Side-chain edits to a nanobody against the Aphanomyces stellatus protein Aste57867_7934

Target sequence: MTISKTPETSIAADVLATAFLHYPPFDFAFEGENEEAQARKLRILFRCCVQAARLFGGIVQTEDKNGALLWLPGPKASLGLCDELRSGMGMLPFQLGFRQTWRLSQDGIMQYILQHANVERMGYIWLVGVDAKCQGKGYCRILMEQAMDEMKSQGMTECWLSTDTETNVKRYERLGFDVVHMKLGQSSGHTAWIMRKLT

Starting nanobody: EVQLVESGGGLVQPGGSLRLSCAASGGTSSSPIMGWFRQAPGKEREFVAAIATFNGNTAYADSVKGRFTISADNSKNTAYLQMNSLKPEDTAVYYCAKWRFSSIDDWGQGTLVTVSS

The predicted pose of the binder on its target:
């Protein structure tokens, strides 16, 4: 299994949308909506995220298109208004719903990262998704290793991420990440782990 | 720095009407969305209505559709919320906000609306 040299952006968005269906932050944000509506809204959201990664960071995709990773450099880890508009995010509250986007925006994870990272020298692993049929076959490892190589080649010395499951914490620890902070979502009741790897 | 100044709250009987105003002053804000959230005691702050200032598109919470109307006067940097057919469950502190997808950029101080016999 190898990394694609020509990422397919629409396929990357679809794989991410499927992988994150019922993932805790999105399950909370779209509470009460049927599964078809949630999937459609995730596709809308992740098309914008893929566009942002294409413009300002990187997209890593497996050759078979069953795994995708989006990353951003530190200065772009918290997108400004103009960057959001260029990524198509300006109408997201109308497309996803205002309650839903309010729930998505309430965590302080990026604020913690920006306060503690050397932002000019950091890379942020934004989204990682693998088709369910490909779980346990090393997809996440090869995506993460390629992303970190790309970050290192651009002079980044820190890699940051957050995750919402203990299973993923162990996975990223095996890749050399350490947990640096835990954050409980007051409204959602879910825990997020903020993790860092120095390079 | 942008300041949001709200007005128009108060006490009204069920079935009555109120008009809220929110004026932005004191700086430059390019946030594309202006509108209201509300919060009743012990409840999560909830979305009420919004308008995209650049194209006039509007959105409403289901609980207020058909009763509330949001509008904007861009020359005055002001949004208005016309609240008709008010019900006791509309009782809340109403907060004006300007925001974009990733953040609420500015909040007003809140204005209390009480709907009671």
């Amino acid at each position: 299994m190898t990394i694609s040299k020509t990422p397919e952006t629409s396929i990357a968005a679809d794989v991410l949308a499927t992988a994150f269906l019922h993932y805790p932050p999105f399950d909370f944000a779209f509470e009460g909506e049927n599964e078809e509506a949630q999937a459609r809204k995730l596709r809308i959201l992740f098309r914008c995220c893929v566009q942002a990664a294409r413009l300002f960071g990187g997209i890593v995709q497996t050759e078979d298109k069953n795994g995708a990773l989006l990353w951003l450099p530190g200065p772009k880890a918290s997108l400004g208004l103009c960057d959001e508009l260029r990524s198509g995010m300006g109408m997201l509250p109308f497309q996803l719903g205002f309650r839903q986007t309010w729930r998505l925006s309430q965590d302080g994870i990026m604020q913690y990262i920006l306060q503690h990272a050397n932002v000019e020298r950091m890379g942020y692993i934004w989204l990682v998704g693998v088709d369910a049929k490909c779980q346990g076959k090393g997809y996440c490892r090869i995506l993460m290793e390629q992303a970190m190589d790309e970050m290192k080649s651009q002079g980044m010395t820190e890699c940051w991420l957050s995750t919402d499951t203990e299973t993923n914490v162990k996975r990223y620890e095996r890749l050399g990440f350490d947990v640096v902070h835990m954050k409980l979502g007051q409204s959602s009741g879910h825990t997020a782990w903020i993790m860092r790897k120095l390079t | 720095e942008v300041q949001l100044v709200e007005s128009g709250g108060g006490l009204v009987q069920p079935g009555g009407s109120l008009r809220l105003s929110c004026a932005a002053s004191g700086g430059t804000s390019s946030s594309p969305i202006m509108g209201w959230f509300r919060q009743a005691p012990g409840k999560e702050r909830e979305f009420v209505a919004a308008i995209a200032t650049f194209n006039g598109n509007t959105a409403y919470a289901d609980s207020v559709k058909g009763r509330f109307t949001i509008s904007a006067d861009n020359s005055k940097n002001t949004a208005y919320l016309q609240m008709n057919s008010l019900k006791p469950e509309d009782t809340a502190v109403y907060y004006c906000a300007k925001w974009r997808f990733s953040s609420i950029d500015d909040w007003g101080q809140g204005t209390l609306v009480t709907v009671s016999s």

All structures and outcomes here are computed, so the comparisons reflect predictions and not measured affinities.

1. Changing alanine 52 to isoleucine in the binder's CDR2 (numbering is sequential along each chain) gives a poorer predicted binder than the start. Ala52 rests against target Phe94, and a branched side chain may not fit there. The edited complex cannot be modelled reliably, so crowding is only an inference. The starting design remains the current lead.

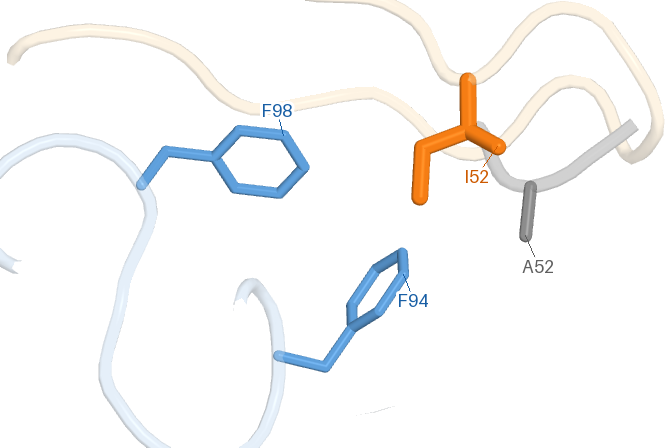
Alanine 52 to isoleucine, with the old side chain in gray, the new one in orange, and target Phe94 and Phe98 in blue. These views use one predicted model apiece and draw its polar contacts as dashes; the description keeps to bonds found in a majority of the models.

2. With arginine 100 to threonine in CDR3, the design is a poorer predicted binder and is set aside. Arg100 hydrogen-bonds to the backbone of target Leu79 and lies along Gly80, Leu81 and Glu84. Threonine is probably too short to do the same, though there is no dependable structure to confirm it.

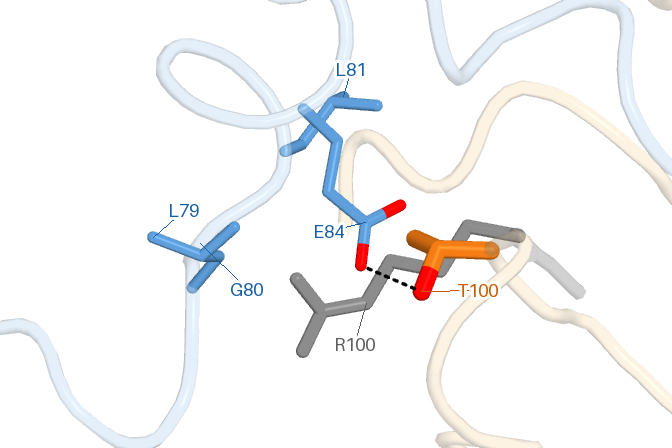
Arginine 100 to threonine, beside target Leu79, Gly80, Leu81 and Glu84.

3. Alanine 59 to valine, in CDR2, makes a far poorer predicted binder. The alanine methyl meets two target rings, Phe94 and Phe98, where there may be little room for more. The model cannot place the valine design with confidence, and the current lead stands.

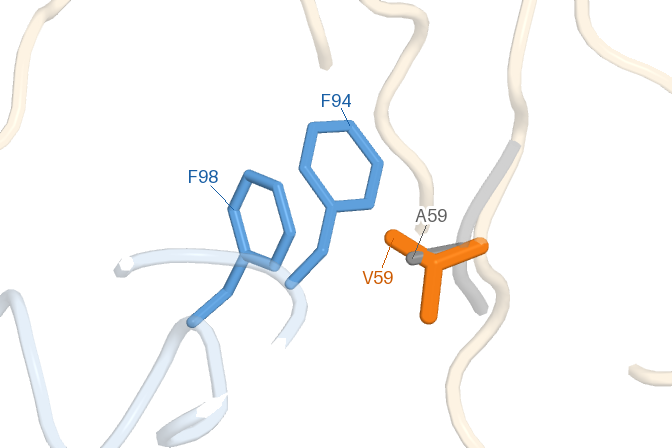
Alanine 59 to valine, with target Phe94 and Phe98.

4. Editing asparagine 57 to arginine in CDR2 yields a better predicted binder, which becomes the current lead. Asn57 touched only target Phe94, whereas arginine also reaches Met91. No salt bridge appears, so its hydrocarbon stem may simply suit this greasy patch better than a short amide does. Elsewhere, binder Phe101 loses contact with target Pro93.

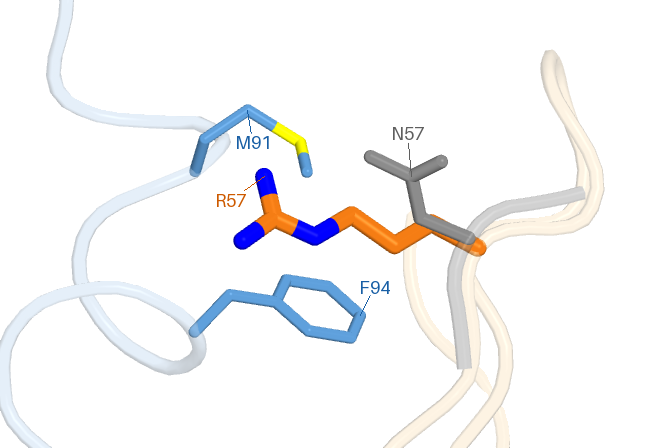
Asparagine 57 to arginine, near target Met91 and Phe94.

5. Alanine 59 to valine returns, now alongside Arg57, and the design is a far poorer predicted binder. Valine touches the same target residues as alanine, Phe94 and Phe98, so the contacts do not explain the drop. Two large setbacks on different backgrounds suggest that branching fits badly here. Ala59 stays.

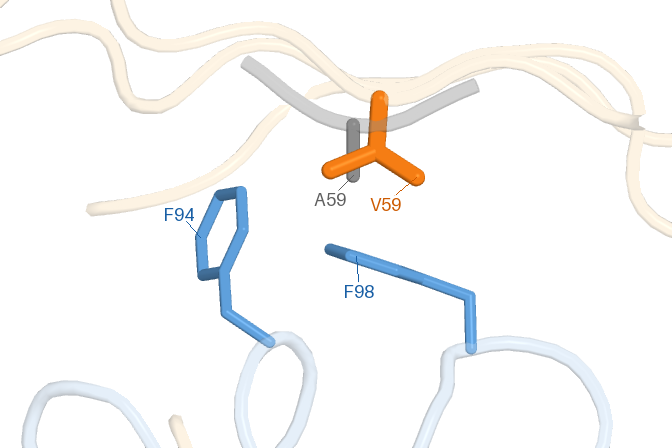
Alanine 59 to valine, shown with the target's Phe94 and Phe98.

6. Serine 31 to methionine, in CDR1, gives a comparable predicted binder and is not kept. Ser31 only grazes target Leu81, and methionine finds no consistent partner. A larger hydrophobic side chain presumably offers little when it has nothing to settle against.

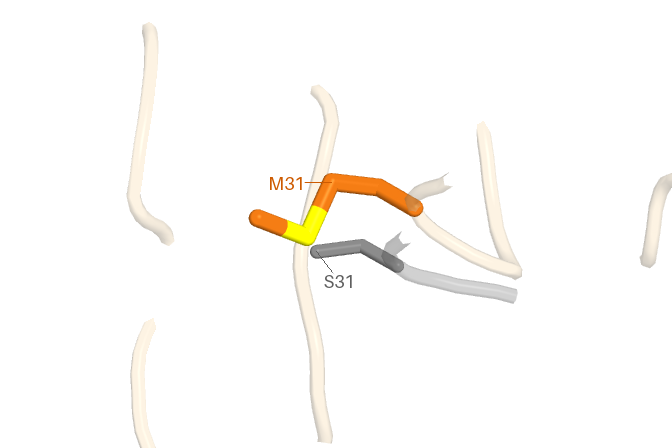
Serine 31 to methionine, with no target residue near enough to draw.

7. The design carrying serine 103 to proline in CDR3 is a far poorer predicted binder, so serine is retained. Binder Ser103 makes only glancing contact with target Ser105, and the proline version has no trustworthy placement. Proline restricts the backbone and removes its amide hydrogen, which could distort the loop even from a position that hardly meets the target.

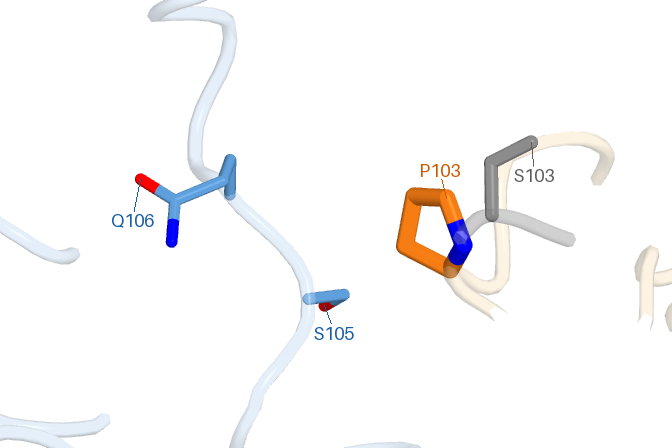
Serine 103 to proline, next to target Ser105 and Gln106.

8. Switching arginine 100 to tyrosine produces a poorer predicted binder. In the current lead, Arg100 lies against target Leu81 and Glu84. Tyrosine keeps only the latter contact, and neighboring binder Ser102 loses a hydrogen bond to Glu84. Taken with the threonine result, this suggests that a long, flexible, positive side chain suits the acidic site. Arg100 remains.

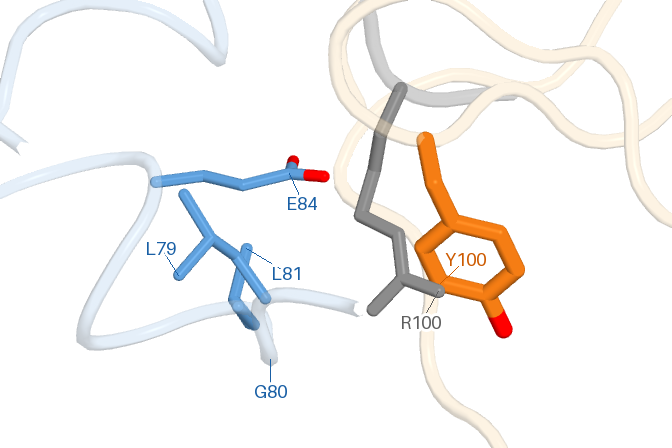
Arginine 100 to tyrosine, with target Leu79, Gly80, Leu81 and Glu84.

9. Isoleucine 104 to tyrosine, in CDR3, makes a better predicted binder and joins Arg57 in the current lead. Tyrosine preserves isoleucine's contact with target Trp102 and extends to Ser105. Binder Arg100 and Phe101 regain contact with target Gly80 and Pro93 respectively, and binder Ser102 recovers a backbone hydrogen bond to target Glu84. The broader ring may help seat the whole loop.

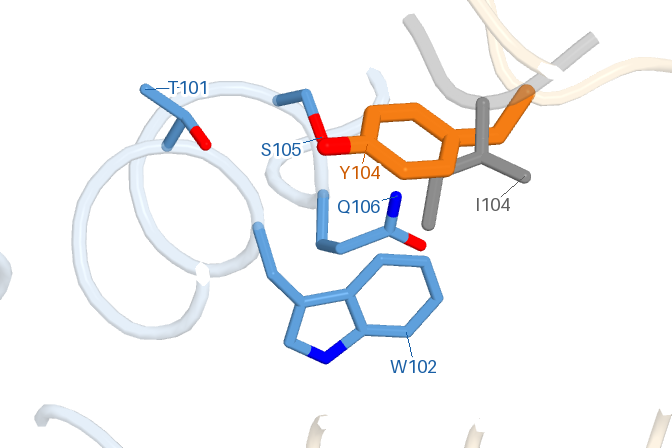
Isoleucine 104 to tyrosine, among target Thr101, Trp102, Ser105 and Gln106.

10. After changing proline 32 to asparagine in CDR1, the design is a far poorer predicted binder and is dropped. Proline sat against target Leu81, while asparagine merely brushes Leu81, Gly90 and Met91, and the nanobody shifts. Binder Trp99 leaves target Phe98 for Met89, Gly90 and Pro93, and binder Arg100 loses its hold on target Leu79 and Gly80. The rigid, nonpolar proline probably helps set the binding orientation.

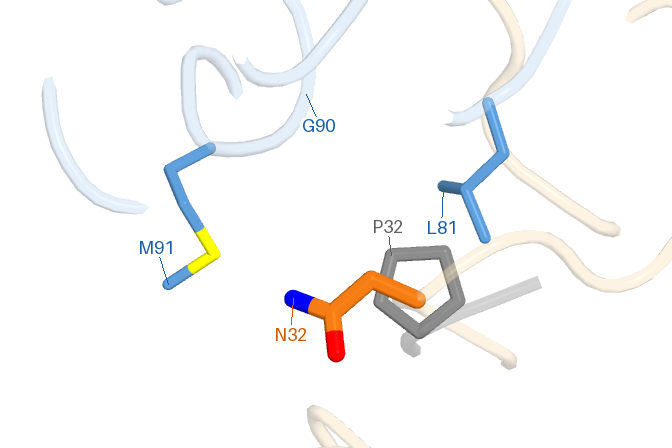
Proline 32 to asparagine, near target Leu81, Gly90 and Met91.

11. Tryptophan 99 to phenylalanine, in CDR3, gives a better predicted binder and is carried forward with Arg57 and Tyr104. Both rings lie against target Phe98, so the contacts leave the gain unexplained. The smaller ring may fit more comfortably while keeping the aromatic pairing.

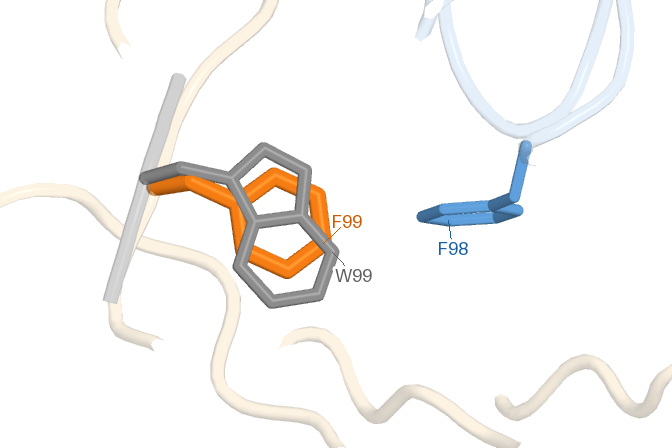
Tryptophan 99 to phenylalanine, beside target Phe98.

12. With serine 102 to phenylalanine in CDR3, the result is a poorer predicted binder. The ring touches target Leu79, Glu84 and Met89, and binder Ile33 and Phe101 also gain contacts. The backbone hydrogen bond to target Glu84 survives, but the one from the serine hydroxyl is gone. Extra packing apparently cannot repay depriving a carboxylate of a polar partner, and Ser102 stays.

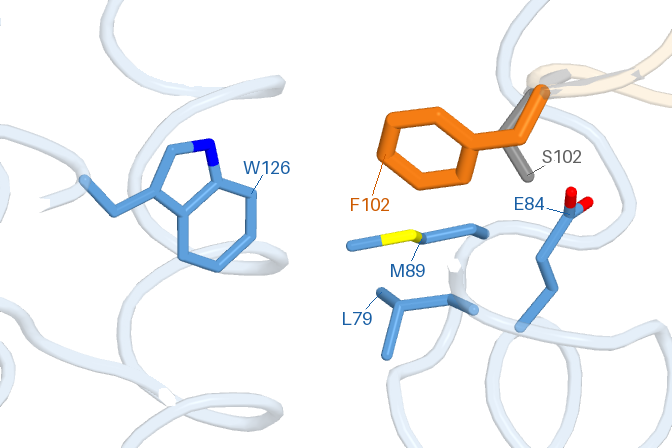
Serine 102 to phenylalanine, with target Leu79, Glu84, Met89 and Trp126.

13. Arginine 57 to leucine leaves predicted binding about the same, and the current lead keeps arginine. Leucine holds on to target Phe94 but not Met91. Neither the charge nor the Met91 contact therefore seems essential, and the earlier gain over asparagine more plausibly comes from nonpolar surface against Phe94.

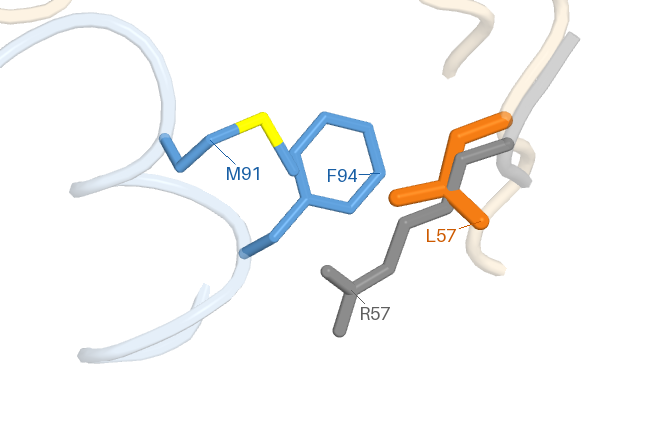
Arginine 57 to leucine, alongside target Met91 and Phe94.

14. Changing isoleucine 33 to tryptophan in CDR1 makes neither a better nor a poorer predicted binder, so Ile33 remains. Tryptophan retains the contacts with target Pro93 and Phe98, adds Met91 and Phe94, and hydrogen-bonds to the Gly90 backbone. Meanwhile, binder Ala52 loses touch with target Phe94. The cost of accommodating the large ring may cancel its gains.

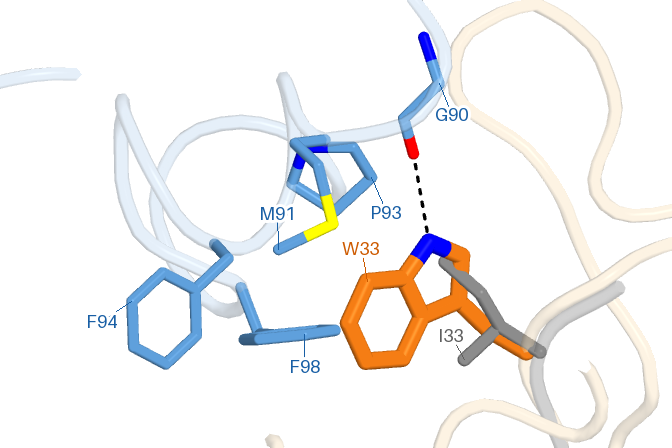
Isoleucine 33 to tryptophan, among target Gly90, Met91, Pro93, Phe94 and Phe98.

15. Tyrosine 104 to proline results in a far poorer predicted binder and is discarded. Proline still meets target Trp102, but lacks tyrosine's hydrogen bond to Thr101 and its contact with Ser105. In the framework, binder Glu44 loses its salt bridge to target Arg103, and binder Arg45 loses its backbone hydrogen bond and packing with target Trp102. Lost reach and a constrained backbone could both contribute.

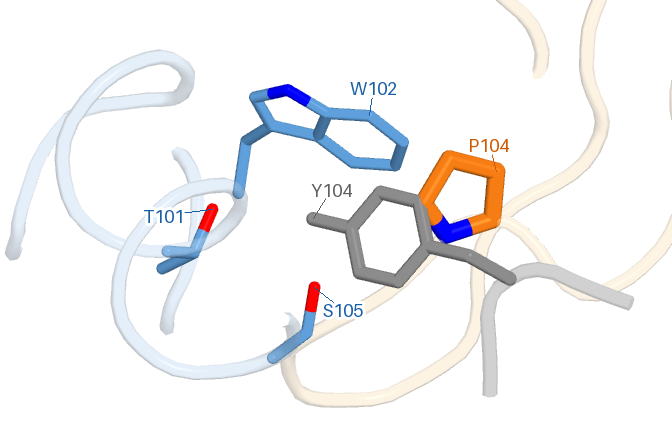
Tyrosine 104 to proline, with target Thr101, Trp102 and Ser105.

The best design overall is design 11, which combines asparagine 57 to arginine, isoleucine 104 to tyrosine and tryptophan 99 to phenylalanine. It is a far better predicted binder than the start, and its interface is modelled with confidence.

Final nanobody: EVQLVESGGGLVQPGGSLRLSCAASGGTSSSPIMGWFRQAPGKEREFVAAIATFNGRTAYADSVKGRFTISADNSKNTAYLQMNSLKPEDTAVYYCAKFRFSSYDDWGQGTLVTVSS

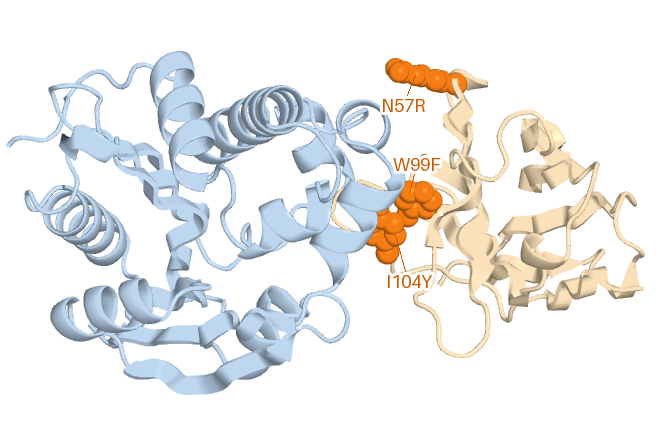
The whole final complex, with the target in pale blue, the binder in pale orange, and side chains that differ from the start as orange spheres.

The predictions favor a close nonpolar fit around the target's helical aromatics. Target Phe94 and Phe98 are covered by binder Ile33, Phe47, Ala50, Ala52, Arg57, Ala59 and Phe99. Here the binder does best with small side chains at 52 and 59, arginine or leucine at 57, and phenylalanine at 99. Target Trp102 is met by binder Tyr104 and framework Phe37, Arg45 and Trp107, while binder Phe101 lies among target Leu45, Leu92, Pro93 and Thr101. Phe101 and the framework were never edited, so their preferences are untested.

Around target Glu84, the predictions favor polar partners: binder Arg100, which forms a salt bridge in the final model, and Ser102 with its two hydrogen bonds. They disfavor replacing these with aromatic rings, shortening Arg100 to threonine, adding branched bulk at binder positions 52 or 59, exchanging Pro32 for asparagine, and putting proline at 103 or 104. Added contacts alone do not reliably make a better predicted binder.